User: What is the target, and where does the antibody sit on it?

Reply: It is a response regulator transcription factor from an Anaerolineae bacterium, possibly just one domain. The antibody Fv covers a largely hydrophobic helical patch and neighbouring polar loops.

User: Here are the sequences.

Target: MLNRPVKYRVFIVEDHLAMRQAYAALIDREPNLELCGLAATAAEALQKIPECKPDLALIDVSLDGVSGIELIEQLQRLYPELLTLIISGHEESFYAQKAIQAGARGYIMKQRIQLISQAIQDVLNGKIYLSKKMKKSIFG

Starting Fv, VH and VL: VH: QVQLQQSGAELVKPGASVKISCKASGVDIDQGLYNWVKQRPGKGLEWIGQIYPPIGFTNYNGKFKGKATLTADKSSSTAYMQLSSLSSEDSAVYFCARQVDEGDEVVFDYWGQGTSVTVSS VL: DIQMTQTTSSLSASLGDRVTISCRASQDISDYLNWYQQKPDGTVKLLIYYADELQSGVPSRFSGSGSGTDYSLTISNLEQEDIATYFCQQTYDDPFTFGGGTKLEIK

Predicted structure:
């Protein structure tokens, strides 16, 4: 009965309104999670994250493509304890590898929206979340 | 055993709307995505879109935005597709297909029997 | 959109034959390729996923191969029940597009 967690705090970075609402709905369904903040841009995320103090940031790489991975690099330097989980429009080995190298703890396709809740839980439990294909590509 | 049972054939007039149902049994509708596929004679198969019932999230083939609307009712374990502003080009067989919510493969492992829609002039 | 091409629309073969059905993608799809069988009564079932993984319950005479842009479905020891139309589908990127189909007839 001891050590029942206070809710983990999740931050979302996604420029598309419908996708932000979908991710927020996924988080709201999880009893151990709470949404602490939202951002539409990398710059907004950098401004808000210090106040929110999230445990995990859910980052859509399609912010401008390159800016999503750059945001992870900046967040890793500034907040080494912050876990990051990347969402992308499709699975590309190059971007997934770069995201993991930048410090992300997981990489998911948007088309796999049903897996996002489990990925968040896995990453919070210290796992790296990747598809079977990505694990093979990155770790051999 | 997973089964997808679709509603019966529809004969409709141009300009009308139709709503096709796809009832899932043997699984909880919250444990998968539900895809819709159009088949016209001689035109092959076209993916229309998908719905994730737990949150009502939809993703459409851009060709079908404004034509198709996907919904789901968790209490009846049923996915729906509404087609609007029907024309002769909408005459087809429409399938629902389940995509598993486990694993990382996008696979349509169970298909409904199909629903024929005929738009009469 | 990724185009999937099955250049052979119809195939005729004898019982016991080995047949190969080809599917070409307009770009590299990294083995995100499924094969479906549609029987004459219209029913559809999954045969192969991820280019070469056999779905549970599918006879081992079905196999998939290929990579990149070029993929194949092989049916060995052709049986009467294999009369069907076969579709490839890419699932690399939405919209998830299908090949035009290859109708297999027996003699």
């Amino acid at each position: 009965m001891l050590n029942r967690p206070v809710k983990y705090r999740v931050f979302i970075v996604e420029d598309h309104l419908a996708m932000r609402q979908a991710y927020a709905a996924l988080i709201d369904r999880e009893p151990n999670l709470e949404l602490c903040g939202l951002a539409a841009t990398a710059a907004e995320a950098l401004q808000k994250i210090p106040e929110c103090k999230p445990d995990l940031a859910l980052i859509d790489v399609s912010l401008d493509g390159v800016s999503g991975i750059e945001l992870i690099e900046q967040l890793q330097r500034l907040y080494p304890e912050l876990l990051t989980l990347i969402i992308s429009g499709h699975e590309e080995s190059f971007y997934a590898q770069k995201a993991i190298q930048a410090g992300a703890r997981g990489y998911i396709m948007k088309q796999r929206i049903q897996l996002i809740s489990q990925a968040i839980q896995d990453v919070l439990n210290g796992k790296i979340y990747l598809s079977k294909k990505m694990k093979k590509s990155i770790f051999g | 055993q997973v089964q997808l049972q679709q509603s019966g054939a529809e004969l409709v007039k141009p300009g009308a709307s139709v709503k096709i149902s796809c009832k899932a049994s043997g699984v909880d509708i919250d444990q998968g995505l539900y895809n819709w596929v159009k088949q016209r004679p001689g035109k092959g198969l076209e993916w229309i879109g998908q719905i994730y019932p737990p949150i009502g999230f939809t993703n459409y083939n851009g060709k079908f935005k404004g034509k198709a609307t996907l919904t789901a009712d968790k209490s009846s374990s049923t996915a729906y597709m509404q087609l609007s502003s029907l024309s002769s080009e909408d005459s087809a067989v429409y399938f629902c297909a389940r995509q598993v919510d486990e694993g990382d493969e996008v696979v349509f492992d169970y298909w409904g029997q199909g629903t024929s829609v005929t738009v009469s002039s | 959109d990724i185009q999937m091409t099955q250049t052979t629309s119809s195939l005729s073969a004898s019982l016991g034959d080995r047949v190969t059905i080809s599917c070409r993608a307009s770009q590299d799809i990294s083995d995100y390729l499924n094969w479906y069988q549609q029987k004459p009564d219209g029913t559809v079932k999954l045969l192969i996923y991820y280019a070469d993984e056999l779905q549970s319950g599918v006879p081992s005479r079905f196999s998939g191969s290929g990579s990149g842009t070029d993929y194949s479905l092989t049916i060995s020891n052709l049986e009467q029940e294999d009369i069907a139309t076969y579709f490839c589908q890419q699932t690399y990127d939405d919209p998830f597009t299908f090949g035009g189909g290859t109708k297999l007839e027996i003699k």

How do they meet?

Reply: Every structure and outcome here comes from prediction, not laboratory measurement. Numbering is sequential along each chain; binder residues carry VH or VL, and the rest are the target's. CDR-H2 lies on the helical patch around Ala22, CDR-H3 reaches Arg112, Gln114 and Lys132, and VL tyrosines meet His90, Glu91 and Lys133.

User: What does VH Gln99Glu do in CDR-H3?

Reply: The variant scores far above the start and becomes the best design so far. The glutamine only grazes Gln111 and Gln114, whereas glutamate forms a salt bridge with Arg112. Backbone hydrogen bonds to Arg112 shift from VH Asp104 to VH Val100, Glu102 and Gly103, suggesting that the charge helps organize the loop around the arginine.

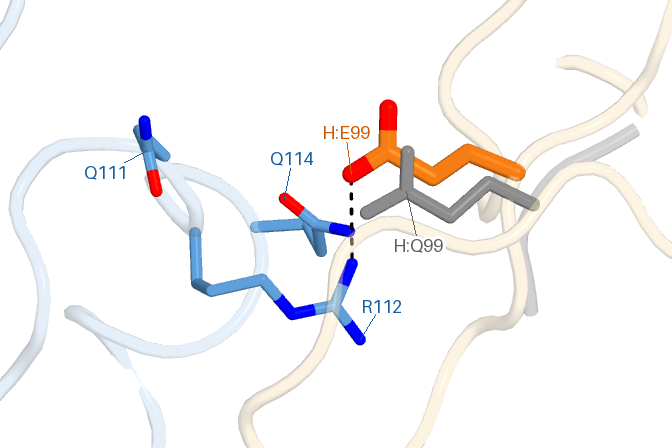
VH Gln99Glu beside Gln111, Arg112 and Gln114, with the old side chain gray, the new one orange and target residues blue. The close-ups each come from a single predicted structure, whose polar contacts are dashed; only those that persist from model to model count as bonds in the text.

User: And VH Asp101Ala/Glu102Ile, in the same loop?

Reply: The modelled interface improves, and both substitutions carry forward. Where aspartate made little contact, VH Ala101 nestles against Gln114 and Leu115 and hydrogen-bonds to Gln114 through its backbone. VH 102 loses its backbone bond to Arg112. VH Glu99 switches to a hydrogen bond with Gln114, while VH Glu105 takes over the Arg112 salt bridge. Neither substitution can be credited alone.

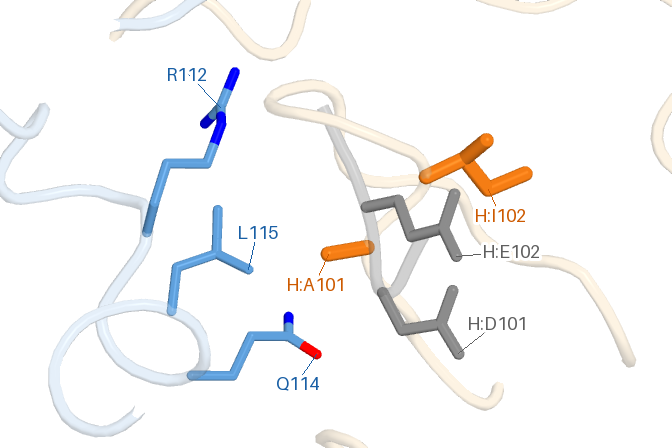
VH Asp101Ala/Glu102Ile with Arg112, Gln114 and Leu115.

User: How does VH Tyr52Leu fare in CDR-H2?

Reply: It scores below the best design so far. Tyrosine rests against Gln114, while leucine merely brushes Leu26 and Ile113. The flat ring probably gives the glutamine a surface that leucine cannot.

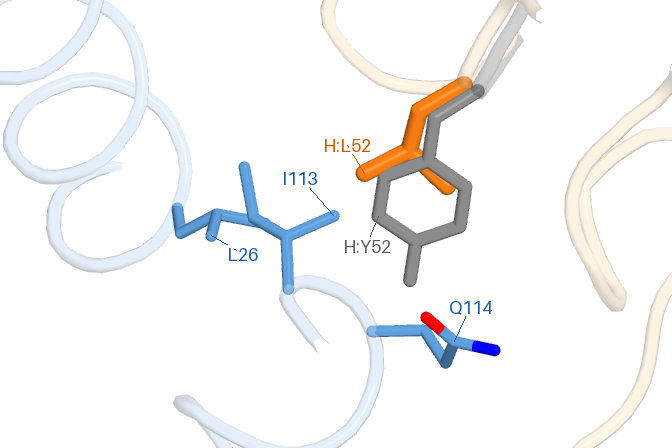
VH Tyr52Leu with Leu26, Ile113 and Gln114.

User: What about VH Ala101Leu?

Reply: This is expected to be a much weaker binder. Leucine still contacts Gln114 and Leu115, but the backbone bond to Gln114 disappears, as do the VH Glu99 hydrogen bond and VH Glu105 salt bridge. Extra bulk probably pushes the loop out of position.

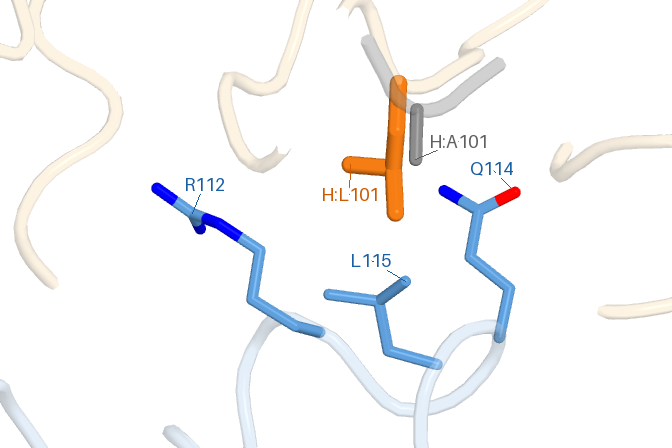
VH Ala101Leu with Arg112, Gln114 and Leu115.

User: And VH Glu99Leu?

Reply: It is predicted to be damaging. Leucine cannot reproduce glutamate's hydrogen bond to Gln114, and VH Ala101 stops packing against that residue. The position seems to need a polar partner for the target's amide.

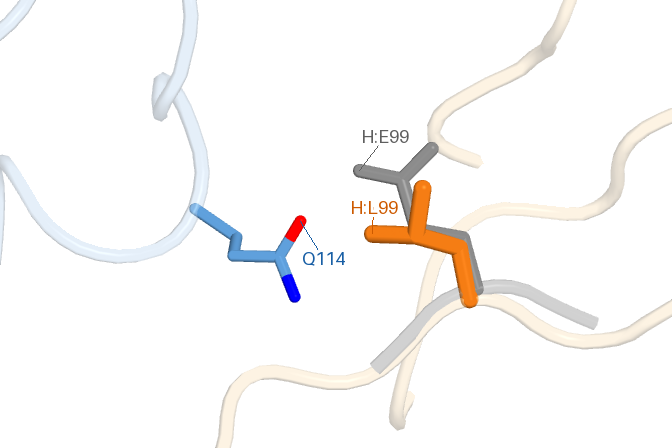
VH Glu99Leu beside Gln114.

User: What happens with VH Val100Thr and VL Tyr50Leu/Tyr92Gly together?

Reply: The modelled interface deteriorates sharply. VH 100 stays marginal beside Gln114, and VL 50 loses a faint contact with Lys133. In CDR-L3, glycine removes the VL Tyr92 ring from Glu91, and VL Asp93 loses its hydrogen bond to Gln111. The missing ring is a plausible cause, though not an isolated one.

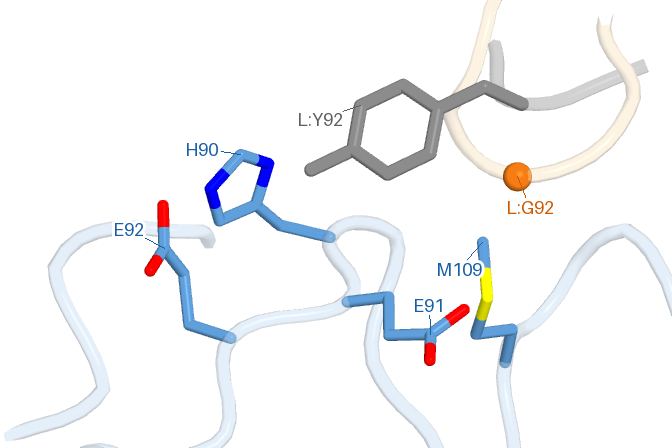
VL Tyr92Gly with His90, Glu91, Glu92 and Met109.

User: How about VH Leu33Tyr in CDR-H1?

Reply: It scores far below the best design so far. Tyrosine keeps leucine's contact with Gln114 and adds Ile113, and VH Asp30 gains a salt bridge with Arg29. However, VH Ile55 leaves Arg29, VH Ala101 stops packing on Gln114, and the VH Glu105 salt bridge breaks. The larger ring may displace the neighbouring loops.

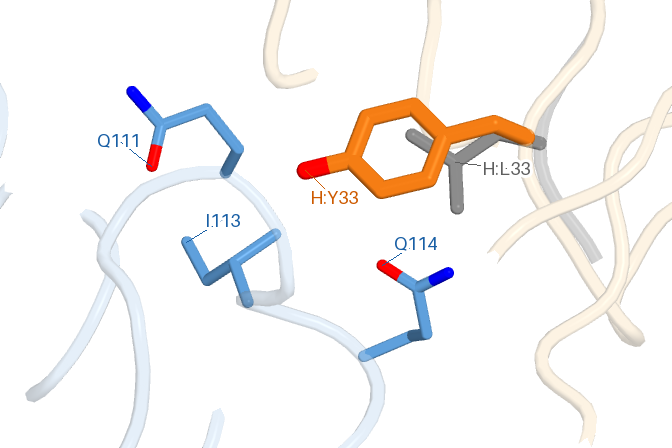
VH Leu33Tyr with Gln111, Ile113 and Gln114.

User: And VH Leu33Phe/Glu99Pro?

Reply: The pair is predicted to be severely damaging. Both original residues meet Gln114, but the variant has no reliable pose, so new contacts cannot be read. Crowding by phenylalanine or a loop constrained by proline could each contribute.

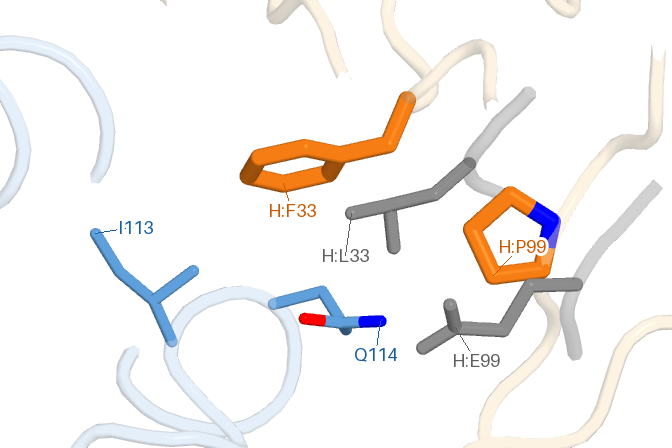
VH Leu33Phe/Glu99Pro with Ile113 and Gln114.

User: What does VL Tyr32Asp/Thr91Trp do?

Reply: It is expected to be a weaker binder. In CDR-L1, VL Tyr32 lies against Glu91, Met109 and Arg112; aspartate gains a salt bridge with Lys133 but sits near the like-charged Glu91. In CDR-L3, tryptophan leans on Arg112 without threonine's backbone hydrogen bond. VH Glu99 also loses its bond to Gln114, so the losses apparently outweigh the new ion pair.

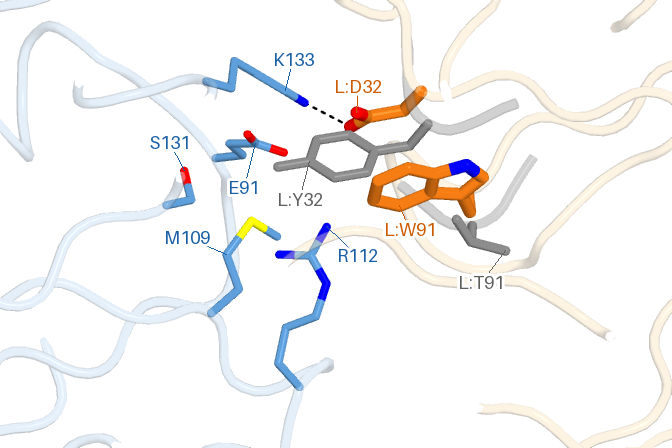
VL Tyr32Asp/Thr91Trp with Glu91, Met109, Arg112 and Lys133.

User: And VH Phe57Leu in CDR-H2?

Reply: The modelled interface deteriorates. Phenylalanine spans Met19, Ala22 and Ile113, while leucine reaches only the latter two. Covering this hydrophobic patch seems to take the longer side chain.

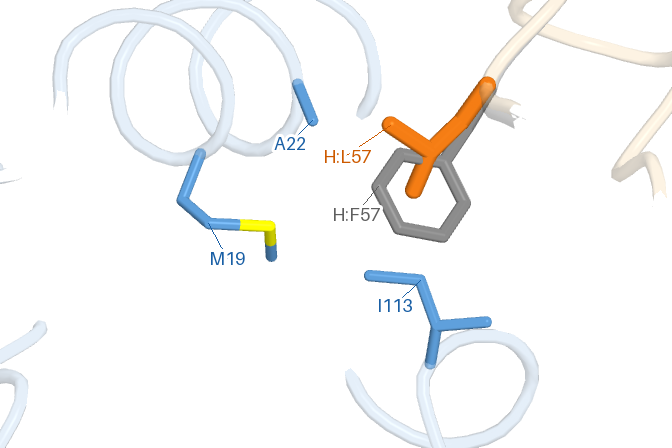
VH Phe57Leu with Met19, Ala22 and Ile113.

User: What about VH Gln31Asp with VL Gln55Tyr/Asp94Phe?

Reply: The combination is predicted to be advantageous and becomes the best design so far. VH 31 and VL 55 make no stable target contact before or after. In CDR-L3, VL Phe94 packs against Gln111, which aspartate scarcely reached. That added surface may explain the gain, although the substitutions are not separated.

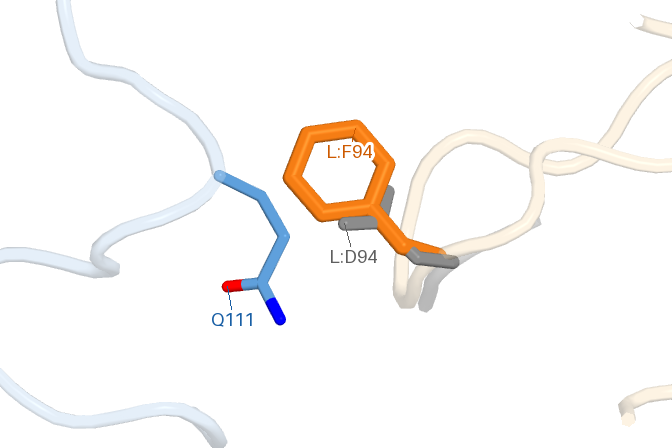
VL Asp94Phe beside Gln111.

User: How does VL Tyr32Gln/Tyr92Trp compare?

Reply: It scores below the best design so far. Glutamine hydrogen-bonds to Arg112 but gives up tyrosine's packing and its bond to Glu91. Tryptophan still covers His90 and Met109, exchanging a bond to the Glu91 backbone for one to His90. VL Thr91 also loses a bond to Arg112. The new bonds seem not to repay these losses.

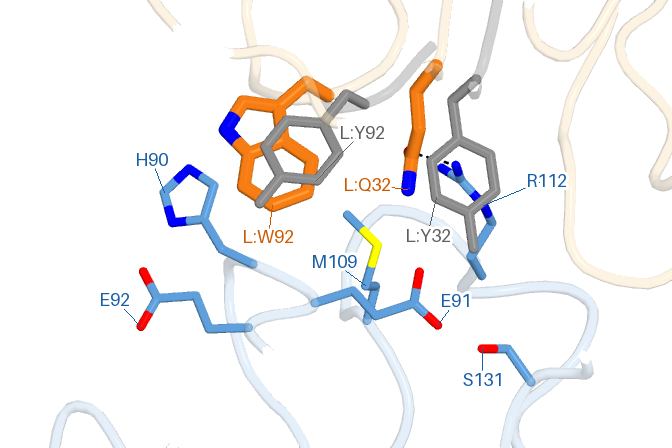
VL Tyr32Gln/Tyr92Trp with His90, Glu91, Met109 and Arg112.

User: And VH Gly103Asp in CDR-H3?

Reply: A weaker binder is expected. Glycine lightly touches Leu115, while aspartate finds no lasting partner. VH Asp104 gains a hydrogen bond to Tyr129, but VH Ala101 loses its hold on Gln114. Glycine may allow a loop shape that aspartate disfavors.

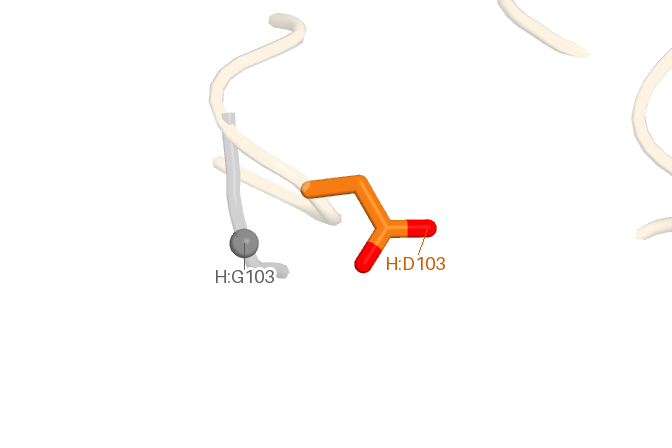
VH Gly103Asp, with no target residue near enough to draw.

User: What does VH Glu99Val do?

Reply: The modelled interface deteriorates. Valine hardly reaches Gln114, and both VH 99 and VH Ala101 lose their hydrogen bonds to it. As with leucine, a nonpolar side chain appears a poor substitute for the carboxylate.

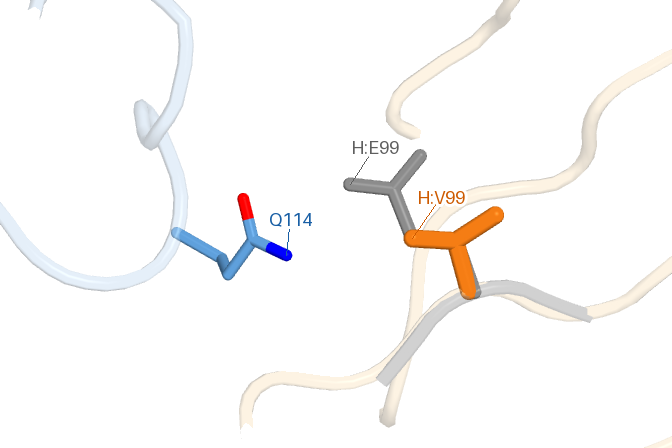
VH Glu99Val beside Gln114.

User: And VH Ile55Asp in CDR-H2?

Reply: It scores far below the best design so far. Isoleucine covers Ala22, Ala25, Leu26 and Arg29; aspartate keeps only Ala25 and forms no salt bridge with the arginine. VH Pro54 loses its backbone bond to Arg29 too. A charge probably suits this mostly nonpolar surface badly.

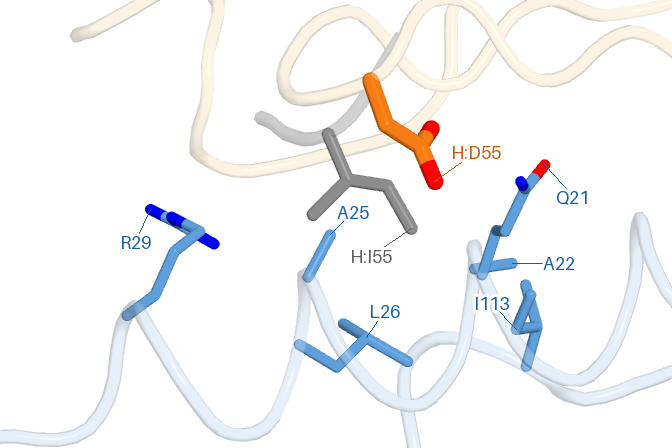
VH Ile55Asp with Ala22, Ala25, Leu26 and Arg29.

User: How about VH Ile55Leu with VL Tyr32Arg/Phe94Met?

Reply: This variant is expected to be a much weaker binder. Leucine retains Ala25 and Leu26 but misses Ala22 and Arg29. Arginine replaces tyrosine's contacts with salt bridges to Glu91 and Glu92, yet approaches the positive Arg112. Methionine still contacts Gln111. Backbone bonds from VH Pro54, Ala101 and Asp104 vanish. Poorer packing and repulsion could both contribute.

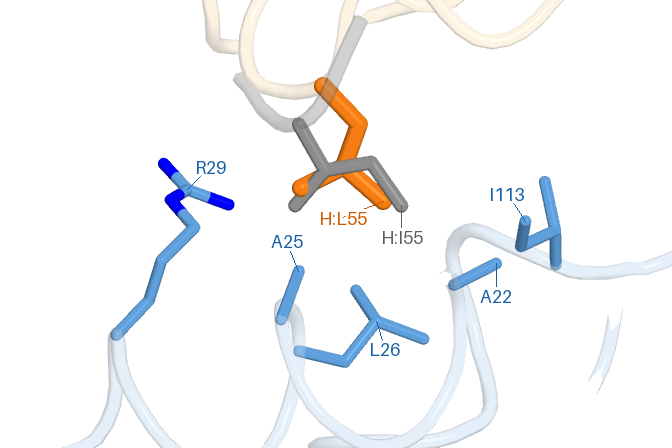
VH Ile55Leu with Ala22, Ala25, Leu26 and Arg29.

User: And VL Tyr32Thr/Tyr50Pro?

Reply: These substitutions are predicted to be damaging. Threonine only skims Arg112 and Lys133, losing tyrosine's packing and its bond to Glu91. Proline drops a faint Lys133 contact in CDR-L2. The loss at VL 32 looks more important, though it is not isolated.

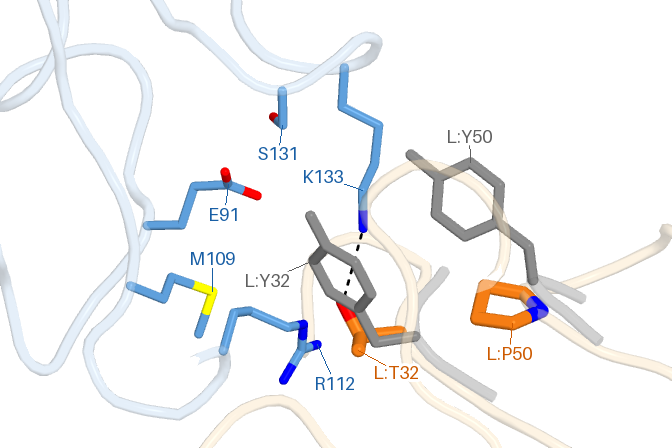
VL Tyr32Thr/Tyr50Pro with Glu91, Met109, Arg112 and Lys133.

User: Which design is best overall?

Reply: It carries VH Gln31Asp/Gln99Glu/Asp101Ala/Glu102Ile and VL Gln55Tyr/Asp94Phe. It scores far above the start, with a confidently predicted interface.

Its sequence: VH: QVQLQQSGAELVKPGASVKISCKASGVDIDDGLYNWVKQRPGKGLEWIGQIYPPIGFTNYNGKFKGKATLTADKSSSTAYMQLSSLSSEDSAVYFCAREVAIGDEVVFDYWGQGTSVTVSS VL: DIQMTQTTSSLSASLGDRVTISCRASQDISDYLNWYQQKPDGTVKLLIYYADELYSGVPSRFSGSGSGTDYSLTISNLEQEDIATYFCQQTYDFPFTFGGGTKLEIK

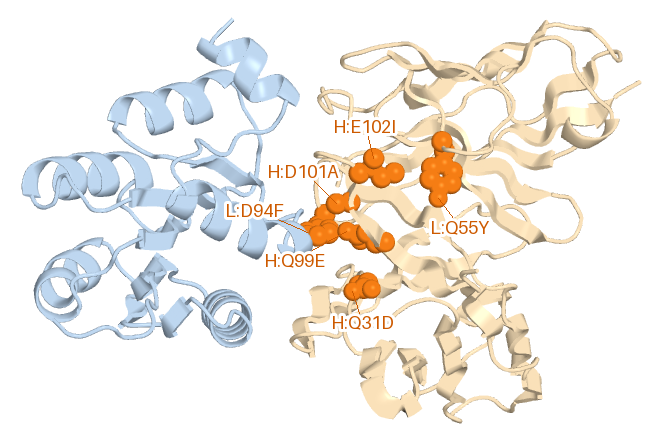
The final complex, with the target pale blue, the binder pale orange and side chains that differ from the start as orange spheres.

User: What does this target want from a binder?

Reply: The predictions favor hydrophobic cover for the helical patch, with VH Ile55 over Ala22, Ala25 and Leu26, and VH Phe57 reaching Met19. Around Gln114 they favor leucine at VH 33, a ring at VH 52, glutamate at VH 99 and a small residue at VH 101. Glycine at VH 103 seems to support that arrangement, while Arg112 pairs with VH Glu105 and hydrogen-bonds to VH Asp104 and VL Thr91.

With less certainty, since these positions change only in combinations, they favor VL Tyr32 and Tyr92 around Glu91 and Met109, and VL Phe94 against Gln111. They disfavor added bulk at VH 33 or 101, nonpolar residues at VH 99, a negative charge at VH 55, and trading broad aromatic packing for new polar bonds.